Design review of a nanobody against elongation factor Ts

The starting design is a 113-residue nanobody (VHH) that lies across several strands of its target, elongation factor Ts from an Actinomycetes bacterium. Every structure and outcome here is a model's prediction, not an experimental result.

Target sequence, possibly a single domain: MIDGYSHPPANKLGVLVQVRGGSDEIARKLAMHIAASPATRWIGREDVPEDVVTAEREIYTNSDEVQSKPEQAREKIVEGMLNKRFFAEQVLVDQPWIHETSKSVGEVLGEQGAEVLEFERLQLG

Starting nanobody: QVQLQESGGGLVQAGGSLRLSCAASGNTSRLFVMGWYRQAPGKEREFVAAIAGDDFTMYADSVKGRFTISRDNAKNTVYLQMNSLKPEDTAVYYCASRMREYWGQGTQVTVSS

Predicted starting complex, target first:
Amino acid sequence: MIDGYSHPPANKLGVLVQVRGGSDEIARKLAMHIAASPATRWIGREDVPEDVVTAEREIYTNSDEVQSKPEQAREKIVEGMLNKRFFAEQVLVDQPWIHETSKSVGEVLGEQGAEVLEFERLQLG
Amino acid sequence: QVQLQESGGGLVQAGGSLRLSCAASGNTSRLFVMGWYRQAPGKEREFVAAIAGDDFTMYADSVKGRFTISRDNAKNTVYLQMNSLKPEDTAVYYCASRMREYWGQGTQVTVSS
């Protein structure tokens, strides 16, 4: 299933998305979500290169925020930061669903048996 | 593994036309969204046109009405028909696929006034 979305009012941003399963409506709502989520880079966590995750973890580990904490607590804090500041922002299925922010995109797709295969955000103007 | 090869670039006078081709080889079963991008000297690479599936198309505003993207799935080839060319269309044109994971090496289009 394919849907395209041109973001009003100026229609300067286009989104193309391919969804397997689910309703026609889910593909349209997903394209709207992706348009509203400029930080999205990957569909799922498995799509993020390991060296990217490692580099991000090192940034948090070396931050003043983490280094000011007891050593025994640092690993858990870093993993929480990674989940909240990296995965929840840049990985589509981990993002809060803009149409109901109490659910993740992944939860909504799972409820409909839907899967995102590919997306593109395109600068039209 | 996918390889993309652009062809059809060249020198043309303003108002003229060119047709670019992008031949895909390798594991082409995953080439759902194909697109054309371009980069002029000193500028960032910008979107030109995209096709999803057989005929779902989007165009940058600067080329809409003048350029047409199409594909021939039997030949694994995407085309960009460029009409009413302007000097500002001068750039290296790149073919790309699958969230820009695969890129061709580019073909030069030069539009003289």

Numbering is sequential along each chain rather than by an antibody scheme. In the binder's CDR1, Phe32 rests against target Ile2, Gln18 and Glu118, and Val33 against target Leu16, Glu118 and Glu120. Phe56 and Met58 of CDR2 cover the surface around target Gly4 and Leu16. From the framework, Phe47 meets target Leu122 and Leu124, and Asp61 forms a salt bridge with target Lys12. In CDR3, Met99 lies along target Glu118 to Glu120, and Arg100 pairs with the latter.

Step 1. F56S with R98P versus the starting design: predicted stronger. In CDR2, Ser56 gives up the ring's contacts with target Ile2, Asp3 and Gly4 and only grazes Leu16. In CDR3, Pro98 settles against target Glu120, which the arginine hardly reached. Binder Arg30 gains a salt bridge to target Asp47, and binder Gly53 a backbone hydrogen bond to target Gln18. A smaller side chain and a stiffer loop may let the binder seat differently, but neither change can be credited alone. Both are carried forward.

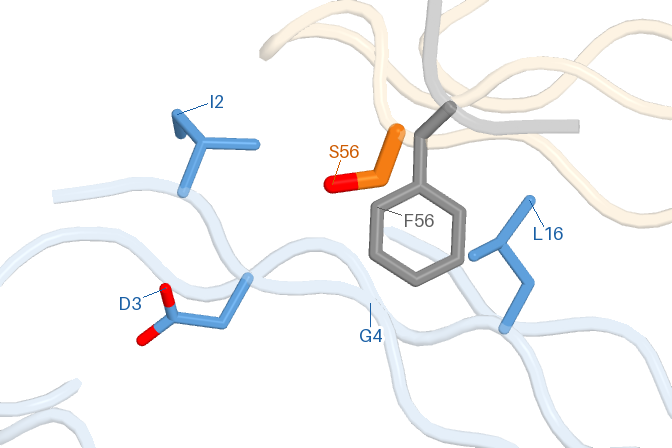
F56S beside target Ile2, Asp3, Gly4 and Leu16, with the old side chain gray, the new one orange and target residues blue. Dashes in these pictures mark polar contacts in a single prediction; a bond that most other predictions lack is treated as absent in the text.

Step 2. The Y59L variant is expected to bind much more weakly than the best design so far. Either side chain at this CDR2 position only brushes target Leu124, so the contacts do not explain the drop. The aromatic ring may support the nanobody's own structure. Tyr59 stays.

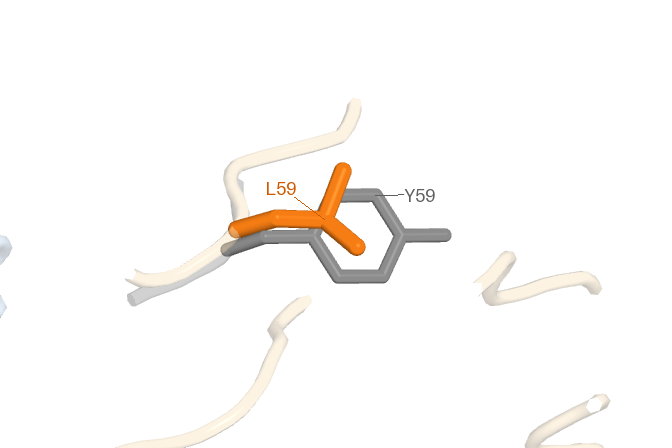
Y59L, with no target residue near enough to draw.

Step 3. P98R with R100A is set against the best design so far, and its modelled binding is inferior. In CDR3, Arg98 loosens the contact with target Glu120, and Ala100 cannot keep the arginine's hydrogen bond to the backbone of target Leu117. The salt bridge from binder Arg30 also goes. Either change could be responsible, and neither is kept.

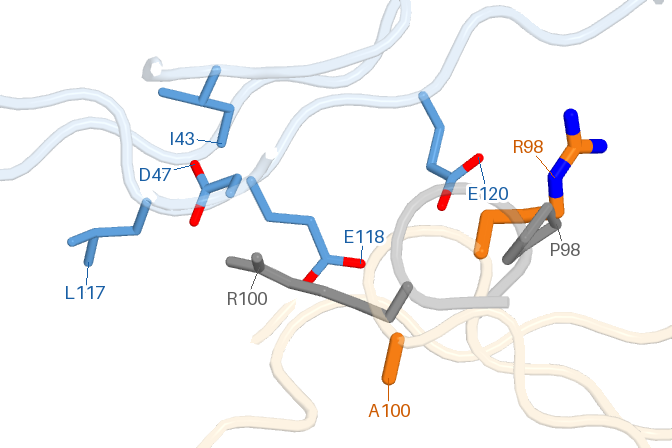
P98R and R100A with target Ile43, Asp47, Leu117, Glu118 and Glu120.

Step 4. R30H with D54E versus the best design so far: predicted weaker. His30 in CDR1, shorter than arginine and mostly uncharged, loses the salt bridge to target Asp47. Glu54 in CDR2 loses a faint contact with target Gln18, and neighbouring binder Gly53 no longer hydrogen-bonds to that residue. These polar losses plausibly add up. Both changes are dropped.

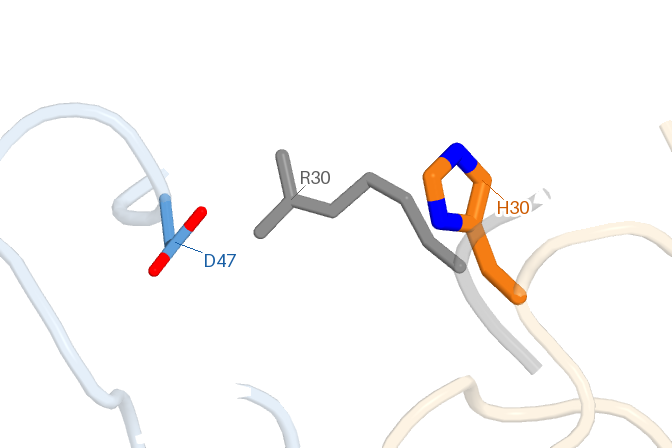
R30H with target Asp47.

Step 5. The variant with A50Y and S56G is expected to bind far more weakly than the best design so far. It cannot be placed reliably on the target, so its contacts are unknown. In CDR2, Ala50 sat against target Leu122, where a tyrosine may not fit, while Gly56 may slacken the loop. Neither is adopted.

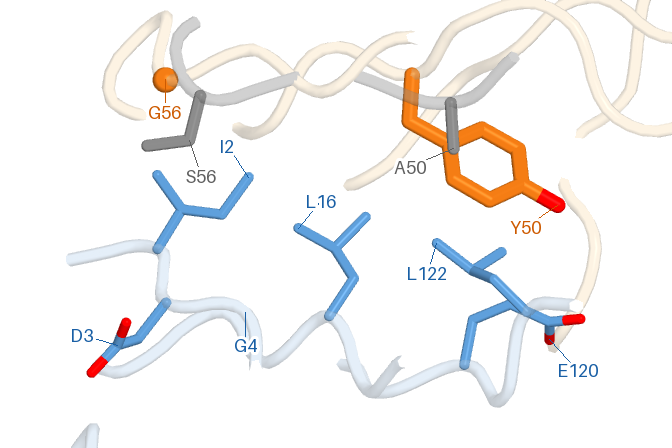
A50Y and S56G with target Ile2, Asp3, Gly4, Leu16, Glu120 and Leu122.

Step 6. V33Y is set against the best design so far, and its computed binding is far inferior. The CDR1 tyrosine reaches target Leu16 as well as Glu118 and Glu120, but binder residues 32 and 33 both lose their backbone hydrogen bonds to target Glu118. The large ring probably props the loop away from the strand. The change is dropped.

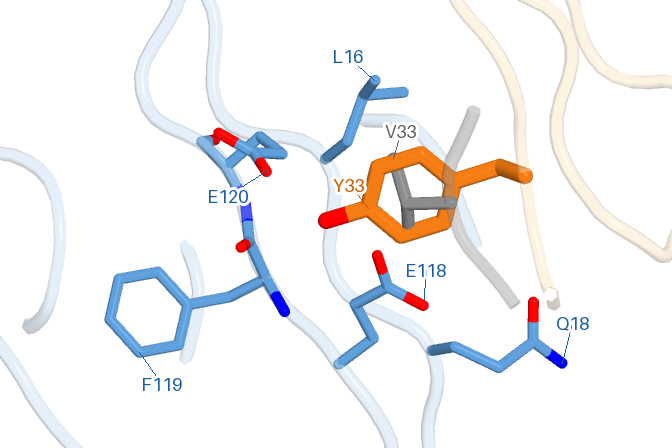
V33Y with target Leu16, Gln18, Glu118, Phe119 and Glu120.

Step 7. V33R versus the best design so far: predicted much weaker. No dependable binding arrangement emerges. Although binder Val33 lies against target Glu118 and Glu120, the space may be too tight for a long, charged side chain that is costly to bury. Arginine is not adopted here.

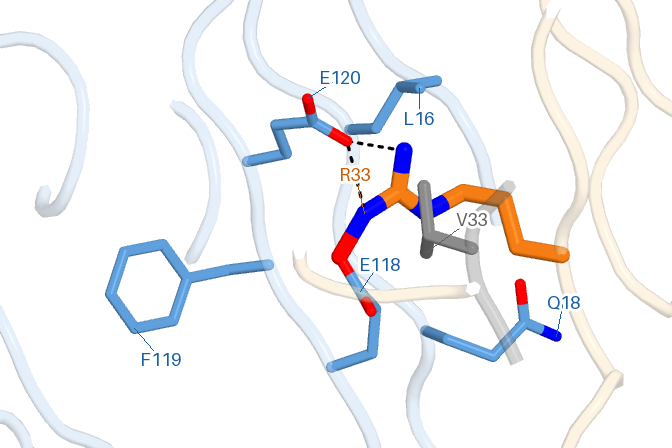
V33R with target Leu16, Gln18, Glu118, Phe119 and Glu120.

Step 8. The A52L variant is expected to show far weaker binding than the best design so far. Ala52 of CDR2 sits directly against target Leu16, and with leucine the binder's placement becomes uncertain. The likely reading is that a methyl group already fills the available room. Ala52 stays.

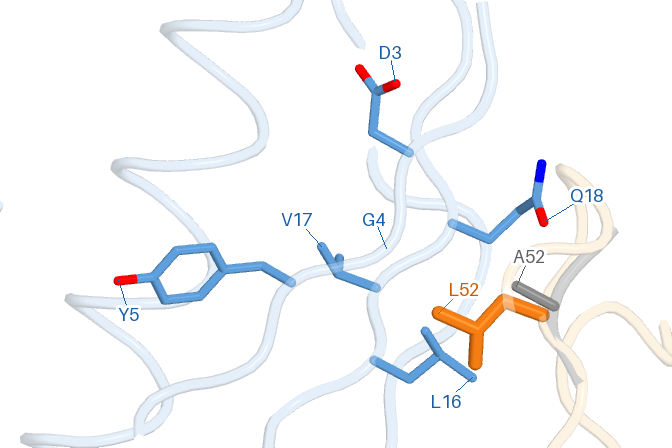
A52L, laid onto the earlier design's pose, with target Asp3, Gly4, Tyr5, Leu16, Val17 and Gln18.

Step 9. V33I is set against the best design so far, and its modelled binding is superior. Binder Ile33 keeps the backbone hydrogen bond to target Glu118 and the contacts with both glutamates, and adds target Leu16, Val17 and Phe119. One extra carbon on the same branched shape seems to fill the space without the disruption seen with tyrosine or arginine. Ile33 is carried forward.

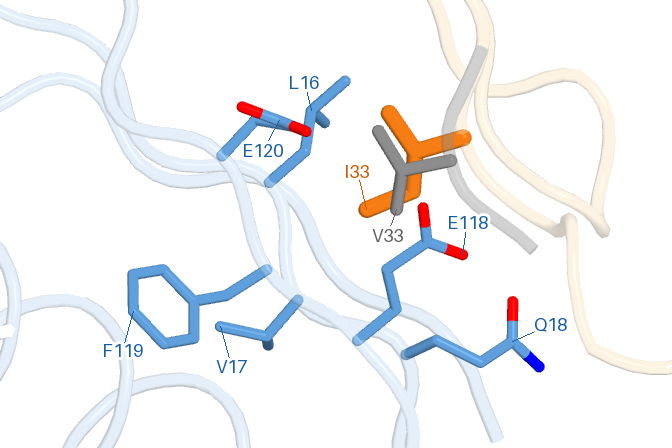
V33I with target Leu16, Val17, Gln18, Glu118, Phe119 and Glu120.

Step 10. M99D with R100Q versus the best design so far: predicted far weaker. In CDR3, Asp99 loses methionine's contacts with target Arg41 and Phe119 and brings a negative charge close to Glu118 and Glu120. Binder Gln100 gives up a salt bridge to target Glu118 and the hydrogen bond to Leu117. The pair probably turns attraction to this acidic strand into repulsion, and is discarded.

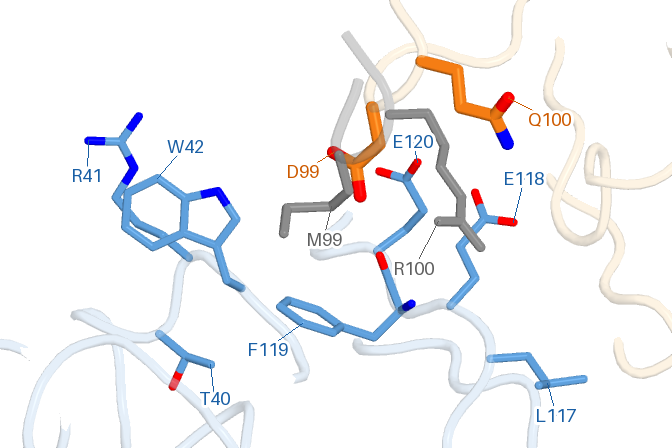
M99D and R100Q with target Arg41, Leu117, Glu118, Phe119 and Glu120.

Step 11. The variant with P98Y and R100Y is expected to bind much more weakly than the best design so far. Binder Tyr98 contacts target Glu118 instead of Glu120. Binder Tyr100 hydrogen-bonds to the backbone of target Arg121, abandoning the links to Leu117 and Glu118. This exchange of partners suggests that two bulky rings rearrange CDR3 unfavorably. Neither is kept.

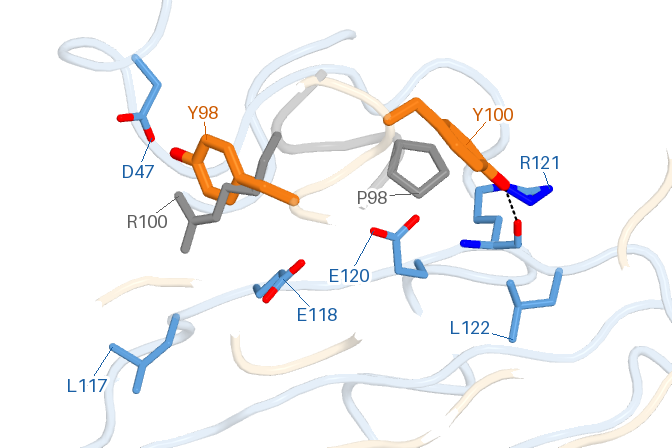
P98Y and R100Y, with the old binder laid onto the new pose, near target Leu117, Glu118, Glu120 and Arg121.

Step 12. L31V with A50E is set against the best design so far, and its computed binding is far inferior. The variant has no trustworthy position on the target. Leu31 of CDR1 only skimmed target Glu118, whereas Glu50 of CDR2 would press a charge against hydrophobic target Leu122. The latter seems the likelier cause, though it is not isolated. Both are dropped.

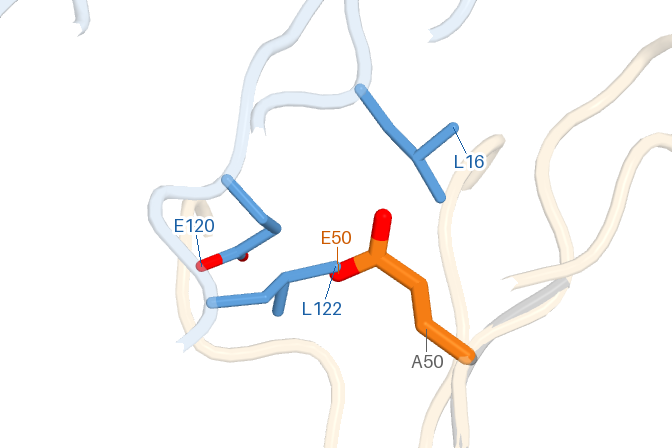
A50E, laid onto the earlier design's pose, with target Leu16, Glu120 and Leu122.

Step 13. T57A with M99R versus the best design so far: predicted stronger. Like methionine, Arg99 of CDR3 lies along target Phe119 and Glu120 and makes a backbone hydrogen bond to the latter. It adds a salt bridge to target Glu118 and a hydrogen bond to the backbone of target Arg41, although binder Phe32 and Ile33 lose their backbone bonds to target Glu118. Position 57 in CDR2 makes no lasting contact in either form, so arginine is the probable but unproven source of the gain. Both changes are carried forward.

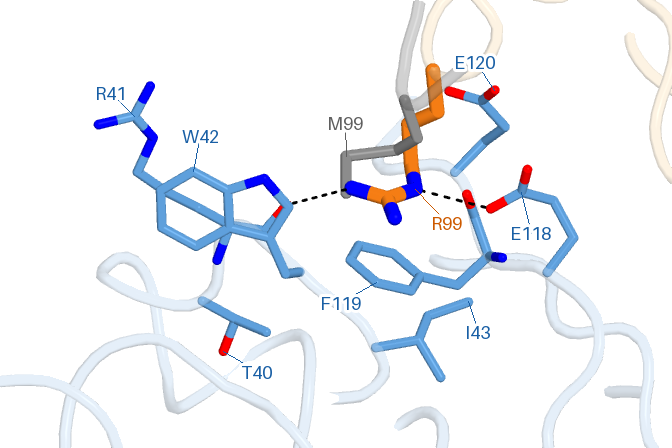
M99R with target Thr40 to Ile43 and Glu118 to Glu120.

Step 14. D54E alone is expected to give weaker binding than the best design so far. The longer CDR2 side chain again loses its light touch on target Gln18. Binder Phe32 trades target Leu117 and Glu118 for Ile2, and binder Ile33 leaves target Val17, suggesting that even a conservative change at the rim can shift CDR1. Asp54 stays.

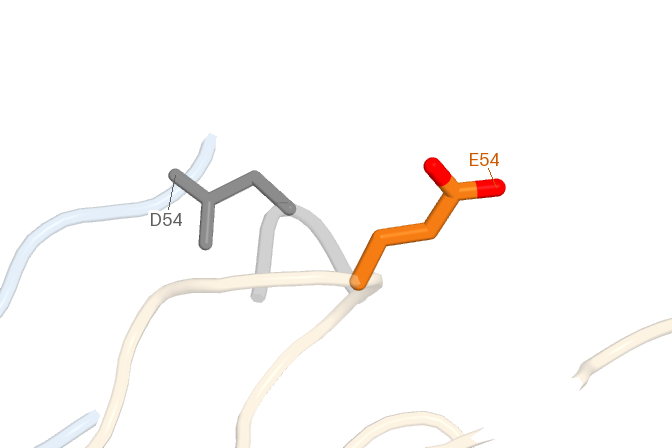
D54E, with the old binder laid onto the new pose and no target residue near enough to draw.

Step 15. M58L with R99N is set against the best design so far, and its modelled binding is far inferior. In CDR2, the shorter, branched Leu58 gains target Leu124 but loses Asp3, Gly4 and Val15. In CDR3, neutral Asn99 loses the bonds to target Glu118 and Arg41. Reduced reach and lost charge may both matter. Neither change is kept.

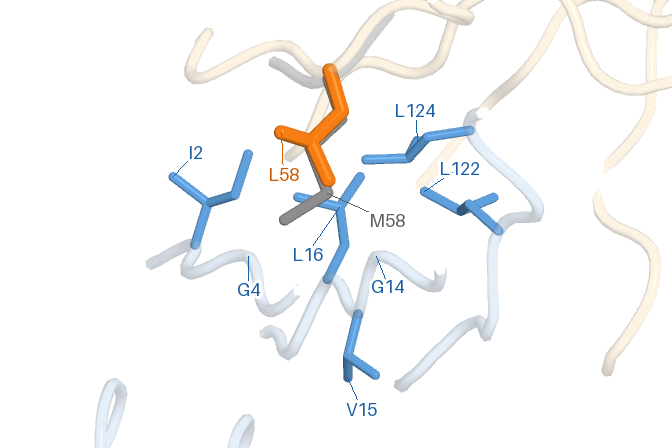
M58L with target Ile2, Gly4, Gly14, Val15, Leu16, Leu122 and Leu124.

Step 16. Y59W versus the best design so far: predicted about equivalent. Binder Trp59 has the same marginal contact with target Leu124, and a new hydrogen bond from binder Asp54 to the backbone of target Met1 brings no evident benefit. Alongside Y59L, this suggests that an aromatic ring matters here for reasons other than direct contact. Tyr59 is retained.

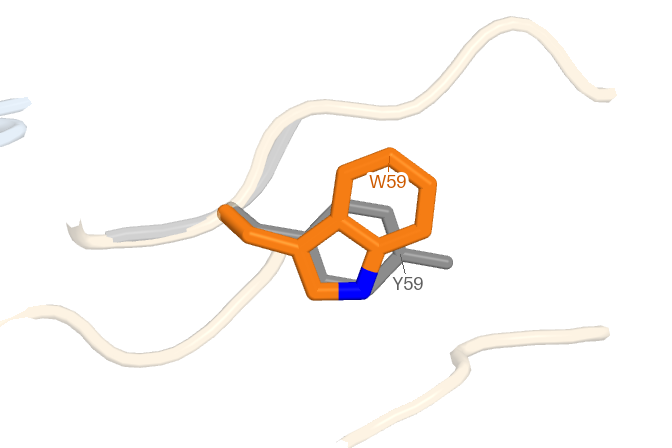
Y59W, with no target residue within drawing distance.

Step 17. The variant with I33L and R99K is expected to bind far more weakly than the best design so far. Binder Leu33, branched farther from the backbone, misses target Val17. Binder Lys99 keeps a positive charge but forms neither the salt bridge to target Glu118 nor the hydrogen bond to Arg41. Side-chain shape appears to matter at one or both positions, and the pair is discarded.

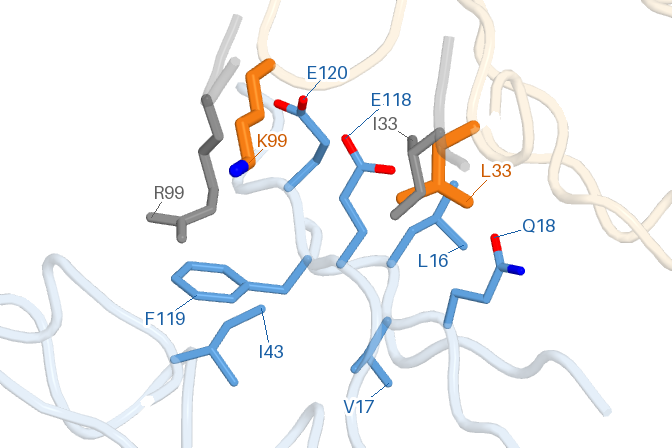
I33L and R99K with target Leu16 to Gln18, Ile43 and Glu118 to Glu120.

Step 18. P98T is set against the best design so far, and its computed binding is inferior. Binder Thr98 hydrogen-bonds to target Glu120, and CDR1 regains its backbone bonds to target Glu118, but binder Arg99 loses its salt bridge there. Proline may hold CDR3 in a shape worth more than the added hydrogen bonds. Pro98 stays.

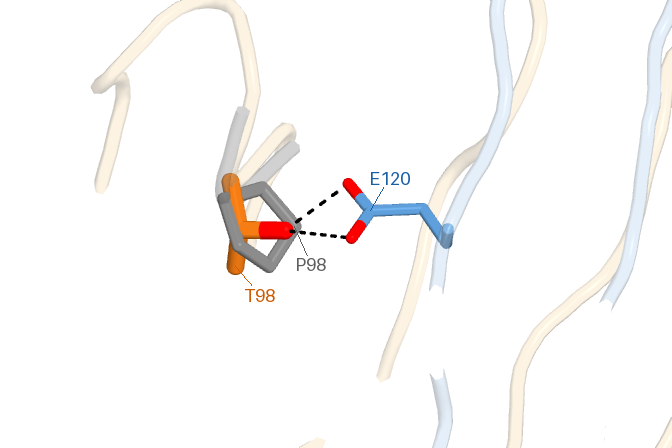
P98T with target Glu120.

Step 19. I33T with R99H versus the best design so far: predicted much weaker. Binder Thr33 hydrogen-bonds to target Glu118 but surrenders isoleucine's close fit, including the contacts with target Leu16, Val17 and Phe119. Binder His99 loses the bonds to target Arg41 and Glu118. Either loss could account for the result, and neither change is adopted.

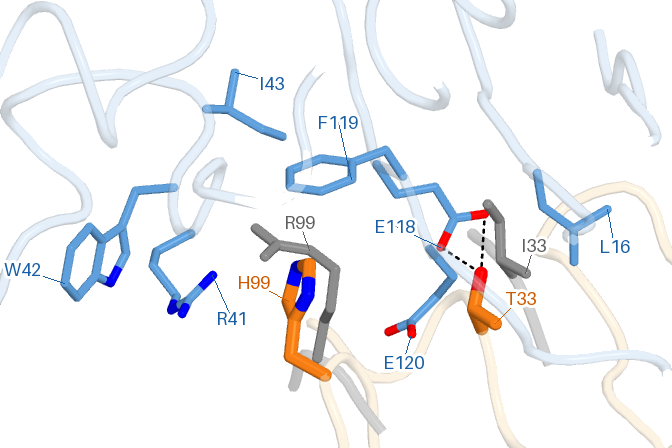
I33T and R99H with target Leu16, Arg41 to Ile43 and Glu118 to Glu120.

The best design overall comes from step 13 and carries V33I, F56S, T57A, R98P and M99R. It is predicted to bind far more strongly than the starting design, and its interface is modelled with confidence.

Final nanobody: QVQLQESGGGLVQAGGSLRLSCAASGNTSRLFIMGWYRQAPGKEREFVAAIAGDDSAMYADSVKGRFTISRDNAKNTVYLQMNSLKPEDTAVYYCASPRREYWGQGTQVTVSS

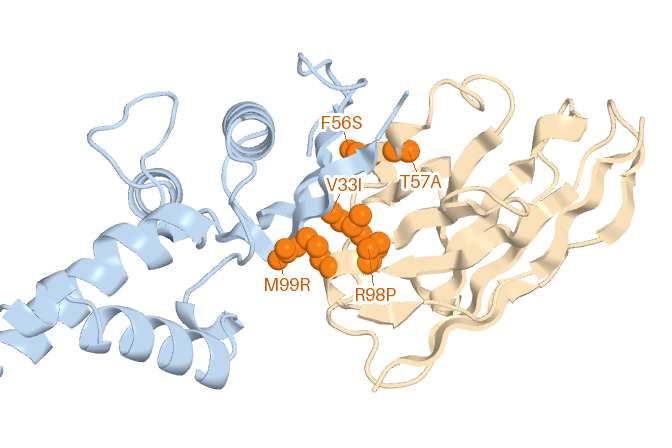
The whole final complex, with the target pale blue, the binder pale orange and side chains that differ from the start as orange spheres.

The predictions favor a binder that covers the target's strands with closely fitted hydrophobic side chains. Isoleucine suits binder position 33, spanning target Leu16, Val17 and Glu118 to Glu120, with binder Phe32 beside it on target Gln18, Leu117 and Glu118. The binder's flexible Met58 stretches from target Ile2 across Leu16 to Leu122, while its small Ala50 and Ala52 sit against those leucines. Framework Phe47 and Asp61 hold the region around target Leu124 and Lys12, though neither is varied here.

At the acidic strand bearing target Glu118 and Glu120, the predictions favor a CDR3 with rigid Pro98 followed by Arg99 and Arg100, each arginine supplying both a salt bridge and a hydrogen bond to the target's backbone. The evidence for these arginines comes only from paired changes. At the rim, binder position 54 does better with aspartate than glutamate, and position 59 with an aromatic ring than leucine.

The predictions disfavor tyrosine or arginine at binder position 33 and added bulk at 52. With less certainty, they also disfavor large or charged residues at 50 and acidic or neutral replacements for the CDR3 arginines.